Designing a nanobody against a Mesomycoplasma YlxR family protein

Target sequence: MKNNKSYSRKCIFTGEILEIDKLLRFTKNKSNIVIFDKDKNLQGRGSYLKNDFEIVTKALDKKSFNRSFKMNISKENYEELRKEVILFYGKN

Starting nanobody: DVQLQESGGGLVQAGGSLRLSCAASGSTLSFTLRGWWRQAPGKEREFVARITSGGTASLADSVKGRFTISIDSAENTLALQMNRLKPEDTAVYYCFAVNSSLYWGQGTQVTVSS

The predicted pose of the binder on its target:
């Protein structure tokens, strides 16, 4: 392994504290749109989900980012995130 | 350019079985990921199962051991074998397929009576 330090974050859906390489990261852009941060390199406050297809899709279906980002996130934004998550898992 | 069509839904008694199929038509039929979502009346949609082009399957915990997802490579159709059905499996079942884009079917109704 390269000399990179790891850190841990809480999965907002399961409550588990996991090392960052076991998590997917989501962040909010300047337009208050939630973005899937696939490479974990975007700025801003992050919300994290366990890297598990069923957990991530359940969290999206339950609108879990509304609480973690403290805002009403649009249905269209959730549908776009679902598409991006499915495409992510389809390419890996 | 790609259209997905589900079939095989219907009414069945608890404990029974159904087999859903999803046929793809269009200009390109090479997919990396296919699967099923479902939505019951008044409930949020729910992931059911997915399968990769390499044959790796993953199913939701609520259906593991009861449902099987497969691809018929000769016909290039996606199937969901549903055994030991329960009333809580009642939903509209949607197939999906992924290549550079994500495609959805129109859905097929499954109703499981007590």
């Amino acid at each position: 392994m390269k000399n990179n330090k790891s850190y841990s974050r809480k999965c907002i859906f399961t409550g588990e504290i996991l090392e960052i390489d076991k998590l997917l990261r989501f962040t909010k852009n300047k337009s208050n749109i939630v973005i899937f941060d696939k490479d974990k390199n975007l700025q801003g406050r992050g919300s994290y989900l366990k890297n598990d297809f069923e957990i991530v899709t359940k969290a999206l279906d339950k609108k879990s980012f509304n609480r973690s980002f403290k805002m009403n996130i649009s249905k269209e934004n959730y549908e776009e995130l679902r598409k991006e998550v499915i495409l992510f898992y389809g390419k890996n | 350019d790609v259209q997905l069509q589900e079939s095989g839904g219907g009414l069945v008694q608890a404990g029974g079985s159904l087999r859903l199929s999803c046929a793809a038509s269009g200009s390109t039929l090479s997919f990396t990921l296919r699967g099923w979502w479902r939505q019951a009346p008044g409930k949020e949609r729910e992931f059911v199962a997915r399968i990769t082009s390499g044959g790796t399957a993953s199913l939701a915990d609520s259906v593991k051991g009861r449902f099987t997802i497969s691809i018929d490579s000769a016909e290039n159709t996606l199937a969901l074998q549903m055994n030991r059905l329960k009333p809580e499996d009642t939903a509209v079942y949607y197939c999906f397929a992924v290549n550079s884009s994500l495609y959805w079917g129109q859905g097929t109704q499954v109703t499981v009576s007590s």

The site is mostly helical, spanning target residues Phe53 to Lys62 and Glu79 to Asn92. The nanobody's framework Trp37 and Phe47 lie against target Phe53, while its Trp37, Phe96, Leu102 and Trp104 surround target Ile86. Numbering is sequential along each chain. All structures and binding effects here are computed, not measured, and may be mistaken.

Q: What happens when the starting nanobody takes threonine 32 to isoleucine, arginine 50 to glutamine and serine 100 to aspartate?

A: The predicted effect is strongly negative. Originally, Thr32 in CDR1 hydrogen-bonds to the target's Gly90 backbone, Arg50 in CDR2 meets target Phe53, and Ser100 in CDR3 grazes target Leu87. The variant cannot be placed reliably, leaving the cause unclear. The start remains the current lead.

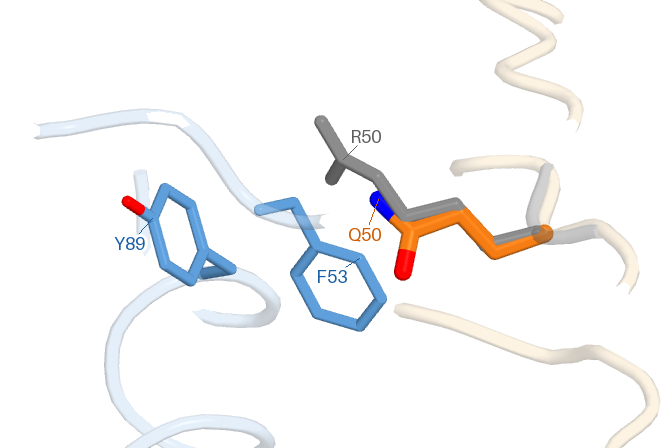
Arginine 50 to glutamine, overlaid on the earlier pose, with the old side chain gray, the new orange, and target Phe53 and Tyr89 blue. Dashes in these pictures mark polar contacts in a single prediction; only those that persist from model to model count as bonds in the text.

Q: How does threonine 32 to serine fare alone?

A: It is predicted to impair binding. Serine retains a hydroxyl that could bond to target Gly90, yet no dependable pose emerges. Threonine's methyl group may help orient the loop.

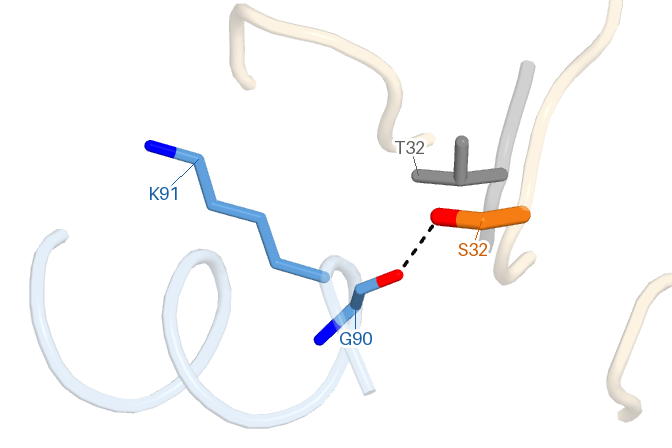
Threonine 32 to serine, near target Gly90 and Lys91.

Q: What about arginine 50 to phenylalanine?

A: This is a predicted gain and becomes the current lead. Both side chains rest against target Phe53, but an uncharged ring probably suits that aromatic surface better.

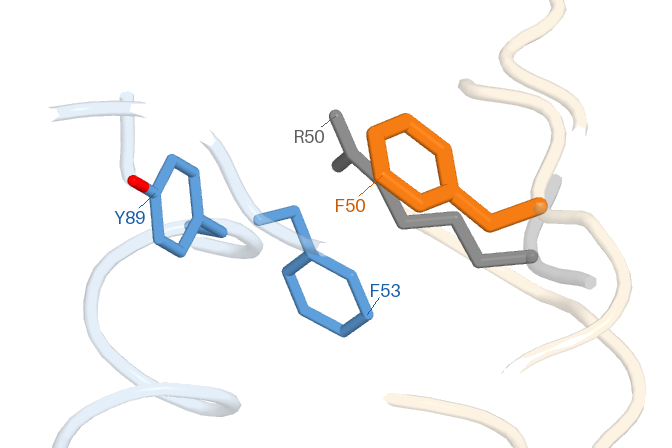
Arginine 50 to phenylalanine, beside target Phe53 and Tyr89.

Q: What follows from phenylalanine 50 to isoleucine, valine 98 to asparagine and serine 101 to isoleucine?

A: A much weaker binder is expected, with no trustworthy pose. In the current lead, Phe50 meets target Phe53, CDR3's Val98 covers target Leu87 and Gly90, and Ser101 only brushes that leucine. Losing the ring or making a nonpolar contact polar could each be costly.

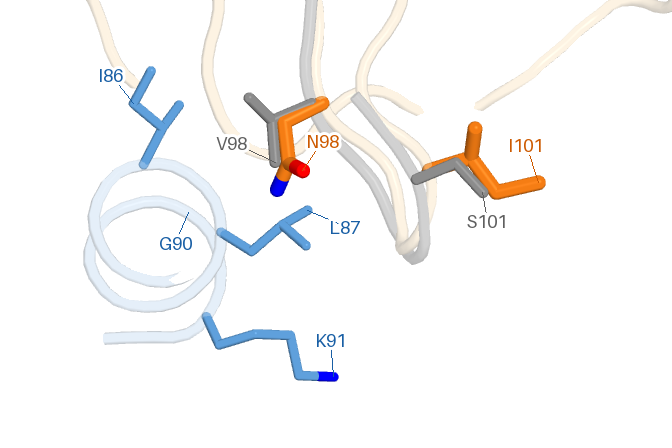
Valine 98 to asparagine and serine 101 to isoleucine, overlaid on the earlier pose near target Ile86, Leu87 and Gly90.

Q: What does leucine 33 to asparagine do in CDR1?

A: The predicted effect is negative. Leu33 lies against target Tyr89 and Gly90, whereas Asn33 contacts target Ile86 and hydrogen-bonds to its backbone. Other contacts form, but the binder loses Thr32's bond to target Gly90 and Trp37's contact with target Phe53, perhaps outweighing them.

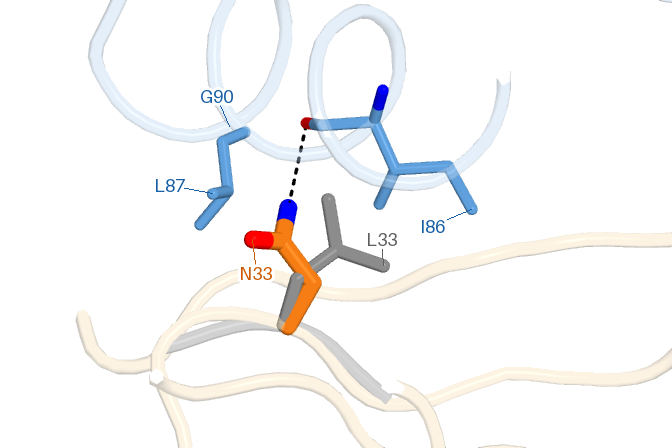
Leucine 33 to asparagine, with the old binder overlaid on the new pose, near target Ile86, Leu87 and Gly90.

Q: And serine 100 to arginine?

A: It brings a large predicted loss. Ser100 hardly reaches target Leu87, and the variant's placement is uncertain, so the contacts offer no explanation.

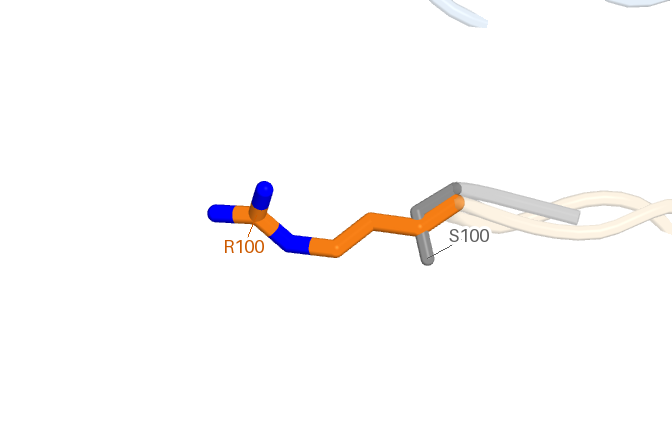
Serine 100 to arginine, with no target residue close enough to draw.

Q: How do leucine 33 to valine, serine 100 to arginine and serine 101 to threonine fare together?

A: They are predicted to improve binding, and all three enter the current lead. Position 33 moves from target Tyr89 and Gly90 to Ile86. Positions 100 and 101 leave target Leu87 for Lys83, where Arg100 makes a backbone hydrogen bond and Thr101 faint contact. Thr32 trades its bond for contact with target Leu87, Phe50 gains target Tyr89, and Thr52 gains target Gly90. Since Arg100 alone is unfavorable, its effect apparently depends on the accompanying mutations.

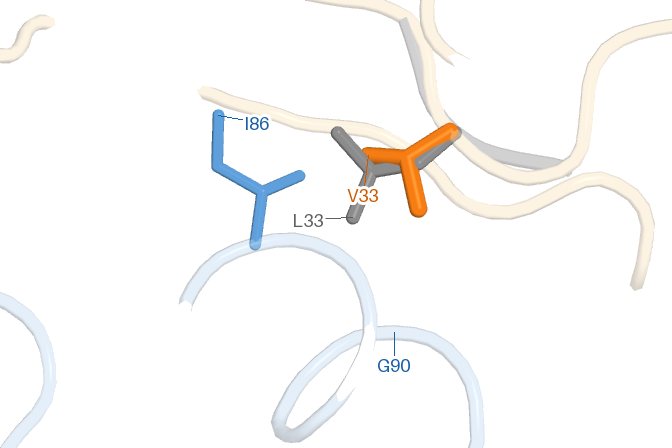
Leucine 33 to valine, with the old binder overlaid on the new pose, near target Ile86 and Gly90.

Q: What comes of phenylalanine 50 to arginine, valine 98 to leucine and arginine 100 to serine?

A: The predicted loss is large, and no reliable pose results. The mutations remove the ring against target Phe53 and Tyr89, enlarge a side chain fitted against target Lys83, Ile86 and Leu87, and replace the residue bonded to that lysine. Their effects cannot be separated.

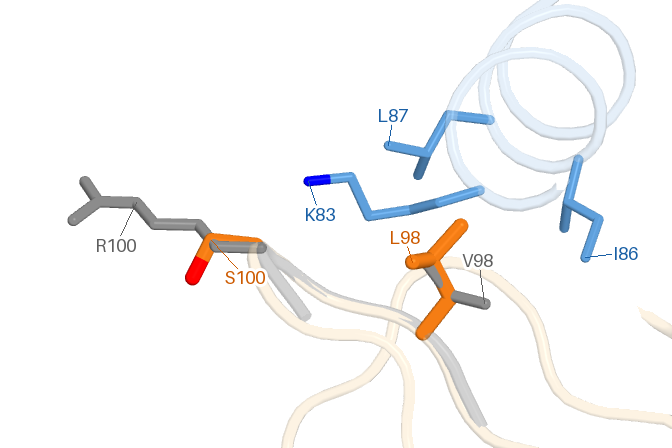
Valine 98 to leucine and arginine 100 to serine, overlaid on the earlier pose near target Lys83, Ile86 and Leu87.

Q: What about threonine 32 to serine, valine 33 to leucine and phenylalanine 50 to arginine?

A: This is expected to be a far weaker binder. Contacts resembling the start return: Ser32 leaves target Leu87 to bond with Gly90, Leu33 leaves target Ile86 for Tyr89 and Gly90, and Arg50 keeps only target Phe53. Arg100's backbone bond also disappears, suggesting that the loops settle together.

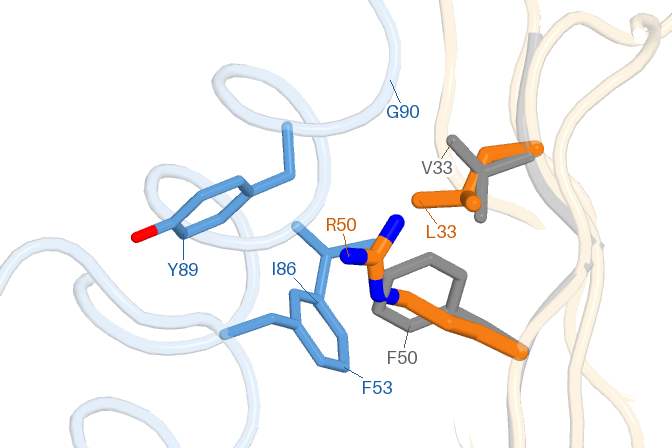
Valine 33 to leucine and phenylalanine 50 to arginine, with the old binder overlaid on the new pose, near target Phe53, Ile86 and Tyr89.

Q: How does phenylalanine 50 to methionine fare?

A: It is predicted to impair binding. The pose changes, taking position 50 from target Phe53 and Tyr89 to Lys83 and Leu87. A flexible chain may anchor the aromatic patch less well than a ring.

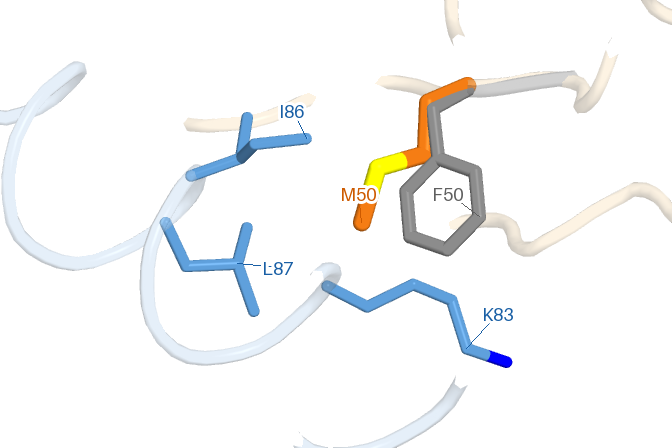
Phenylalanine 50 to methionine, with the old binder overlaid on the new pose, near target Lys83, Ile86 and Leu87.

Q: What do threonine 32 to isoleucine, phenylalanine 96 to tyrosine and arginine 100 to glutamate do?

A: Their predicted effect is strongly negative. The positions keep their respective contacts with target Leu87, Ile86 and Lys83, which leaves the result unexplained. Burying a hydroxyl or reversing a charge in CDR3 might contribute.

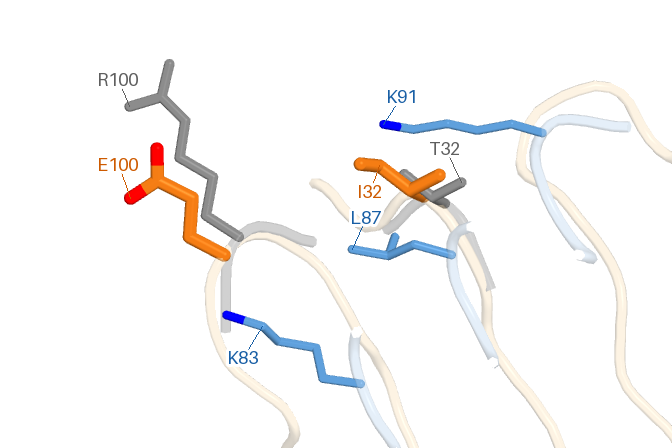
Threonine 32 to isoleucine and arginine 100 to glutamate, near target Lys83, Leu87 and Lys91.

Q: What does serine 58 to leucine do in CDR2?

A: The predicted effect is positive, and Leu58 joins the current lead. Serine makes no lasting contact, while leucine reaches target Phe53, plausibly extending the nonpolar cover around that ring.

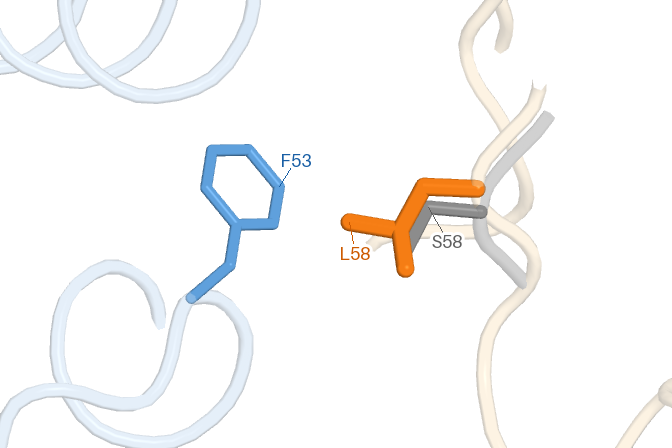
Serine 58 to leucine, beside target Phe53.

Q: What follows from valine 33 to histidine, threonine 56 to arginine and arginine 100 to aspartate?

A: A large loss is predicted. His33 keeps target Ile86 and adds Gly90, but CDR2's position 56 loses its light touch on target Asn92, and Asp100 lacks the bond to target Lys83. Phe96 and Trp104 also lose contact with target Ile86 and Arg82, respectively, suggesting wider loosening.

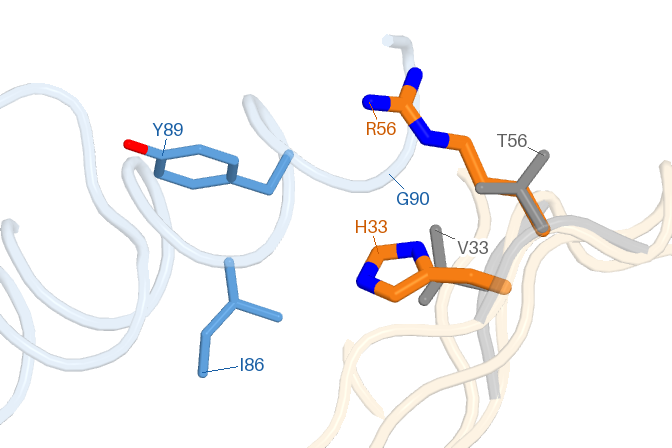
Valine 33 to histidine and threonine 56 to arginine, with the old binder overlaid on the new pose, near target Ile86, Tyr89 and Gly90.

Q: With Leu58 present, how does phenylalanine 50 to methionine fare?

A: It is predicted to impair binding greatly. Met50 still meets target Phe53 and Tyr89 but misses Gly90. The ring's shape probably matters beyond simple hydrophobicity.

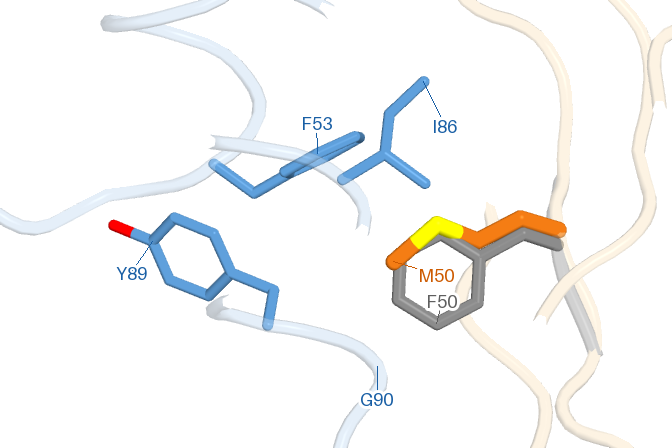
Phenylalanine 50 to methionine, among target Phe53, Ile86, Tyr89 and Gly90.

Q: What about phenylalanine 50 to arginine, asparagine 99 to tyrosine and arginine 100 to glutamine?

A: The expected result is a much weaker binder, without a credible pose. Beforehand, Phe50 covers target Phe53, Tyr89 and Gly90, Asn99 skims target Leu87, and Arg100 bonds to target Lys83. Earlier single mutations make the lost ring a likely contributor.

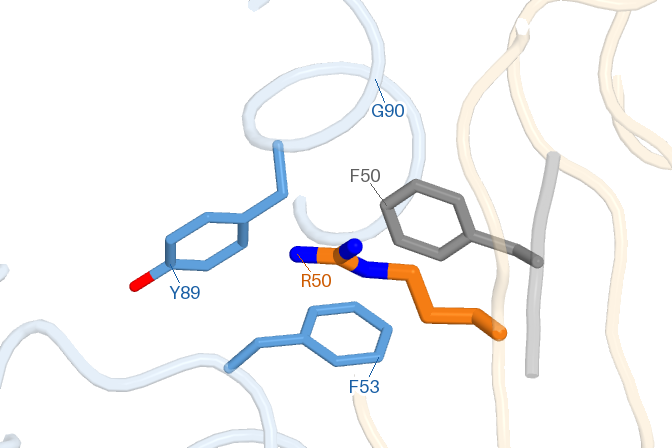
Phenylalanine 50 to arginine, near target Phe53, Tyr89 and Gly90.

Q: What comes of threonine 32 to leucine, threonine 52 to tryptophan and leucine 59 to arginine?

A: They give a large predicted loss, so the current lead stands. There, Thr32 meets target Leu87, while CDR2's Thr52 sits against target Gly90 and Leu59 grazes target Glu54. Tryptophan may be too bulky, though the variant's pose is too uncertain to tell.

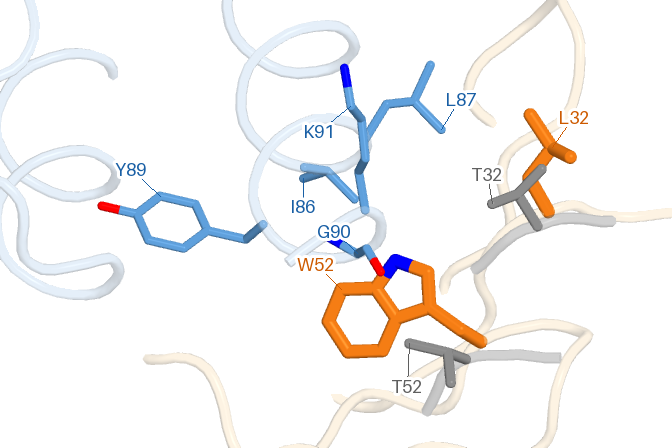
Threonine 52 to tryptophan and threonine 32 to leucine, near target Leu87, Tyr89 and Gly90.

The best design carries Val33, Phe50, Leu58, Arg100 and Thr101. Its interface is confidently modelled, and it is expected to be a much stronger binder than the start.

Final sequence: DVQLQESGGGLVQAGGSLRLSCAASGSTLSFTVRGWWRQAPGKEREFVAFITSGGTALLADSVKGRFTISIDSAENTLALQMNRLKPEDTAVYYCFAVNRTLYWGQGTQVTVSS

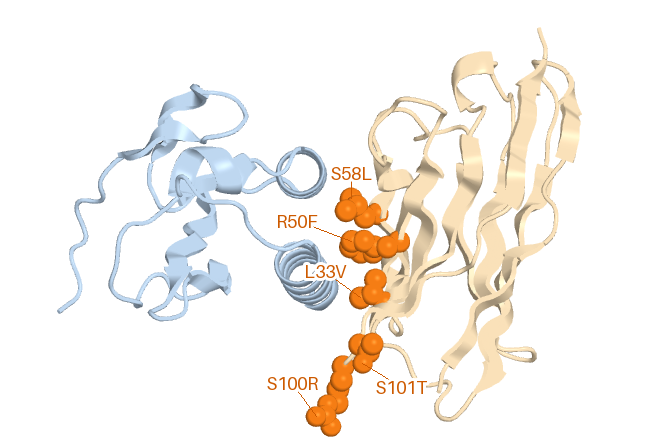
The final complex, with the target pale blue, the binder pale orange and mutated side chains as orange spheres.

The predictions favor nonpolar cover over two target patches. Target Phe53 takes binder Trp37, Phe47, Phe50 and Leu58, with single mutations supporting an aromatic ring at 50 and leucine at 58. Target Ile86 and Leu87 take binder Phe96 and the compact, branched Thr32, Val33 and Val98. Alongside, binder Arg45 forms salt bridges with target Asp61 and Glu79, and Arg100 is favored only as tested with Val33 and Thr101.

The predictions disfavor arginine or methionine at binder position 50, serine at 32 and asparagine at 33. Acidic residues at 100 and bulky ones at 32 or 52 also look unfavorable, though that evidence comes only from combined mutations.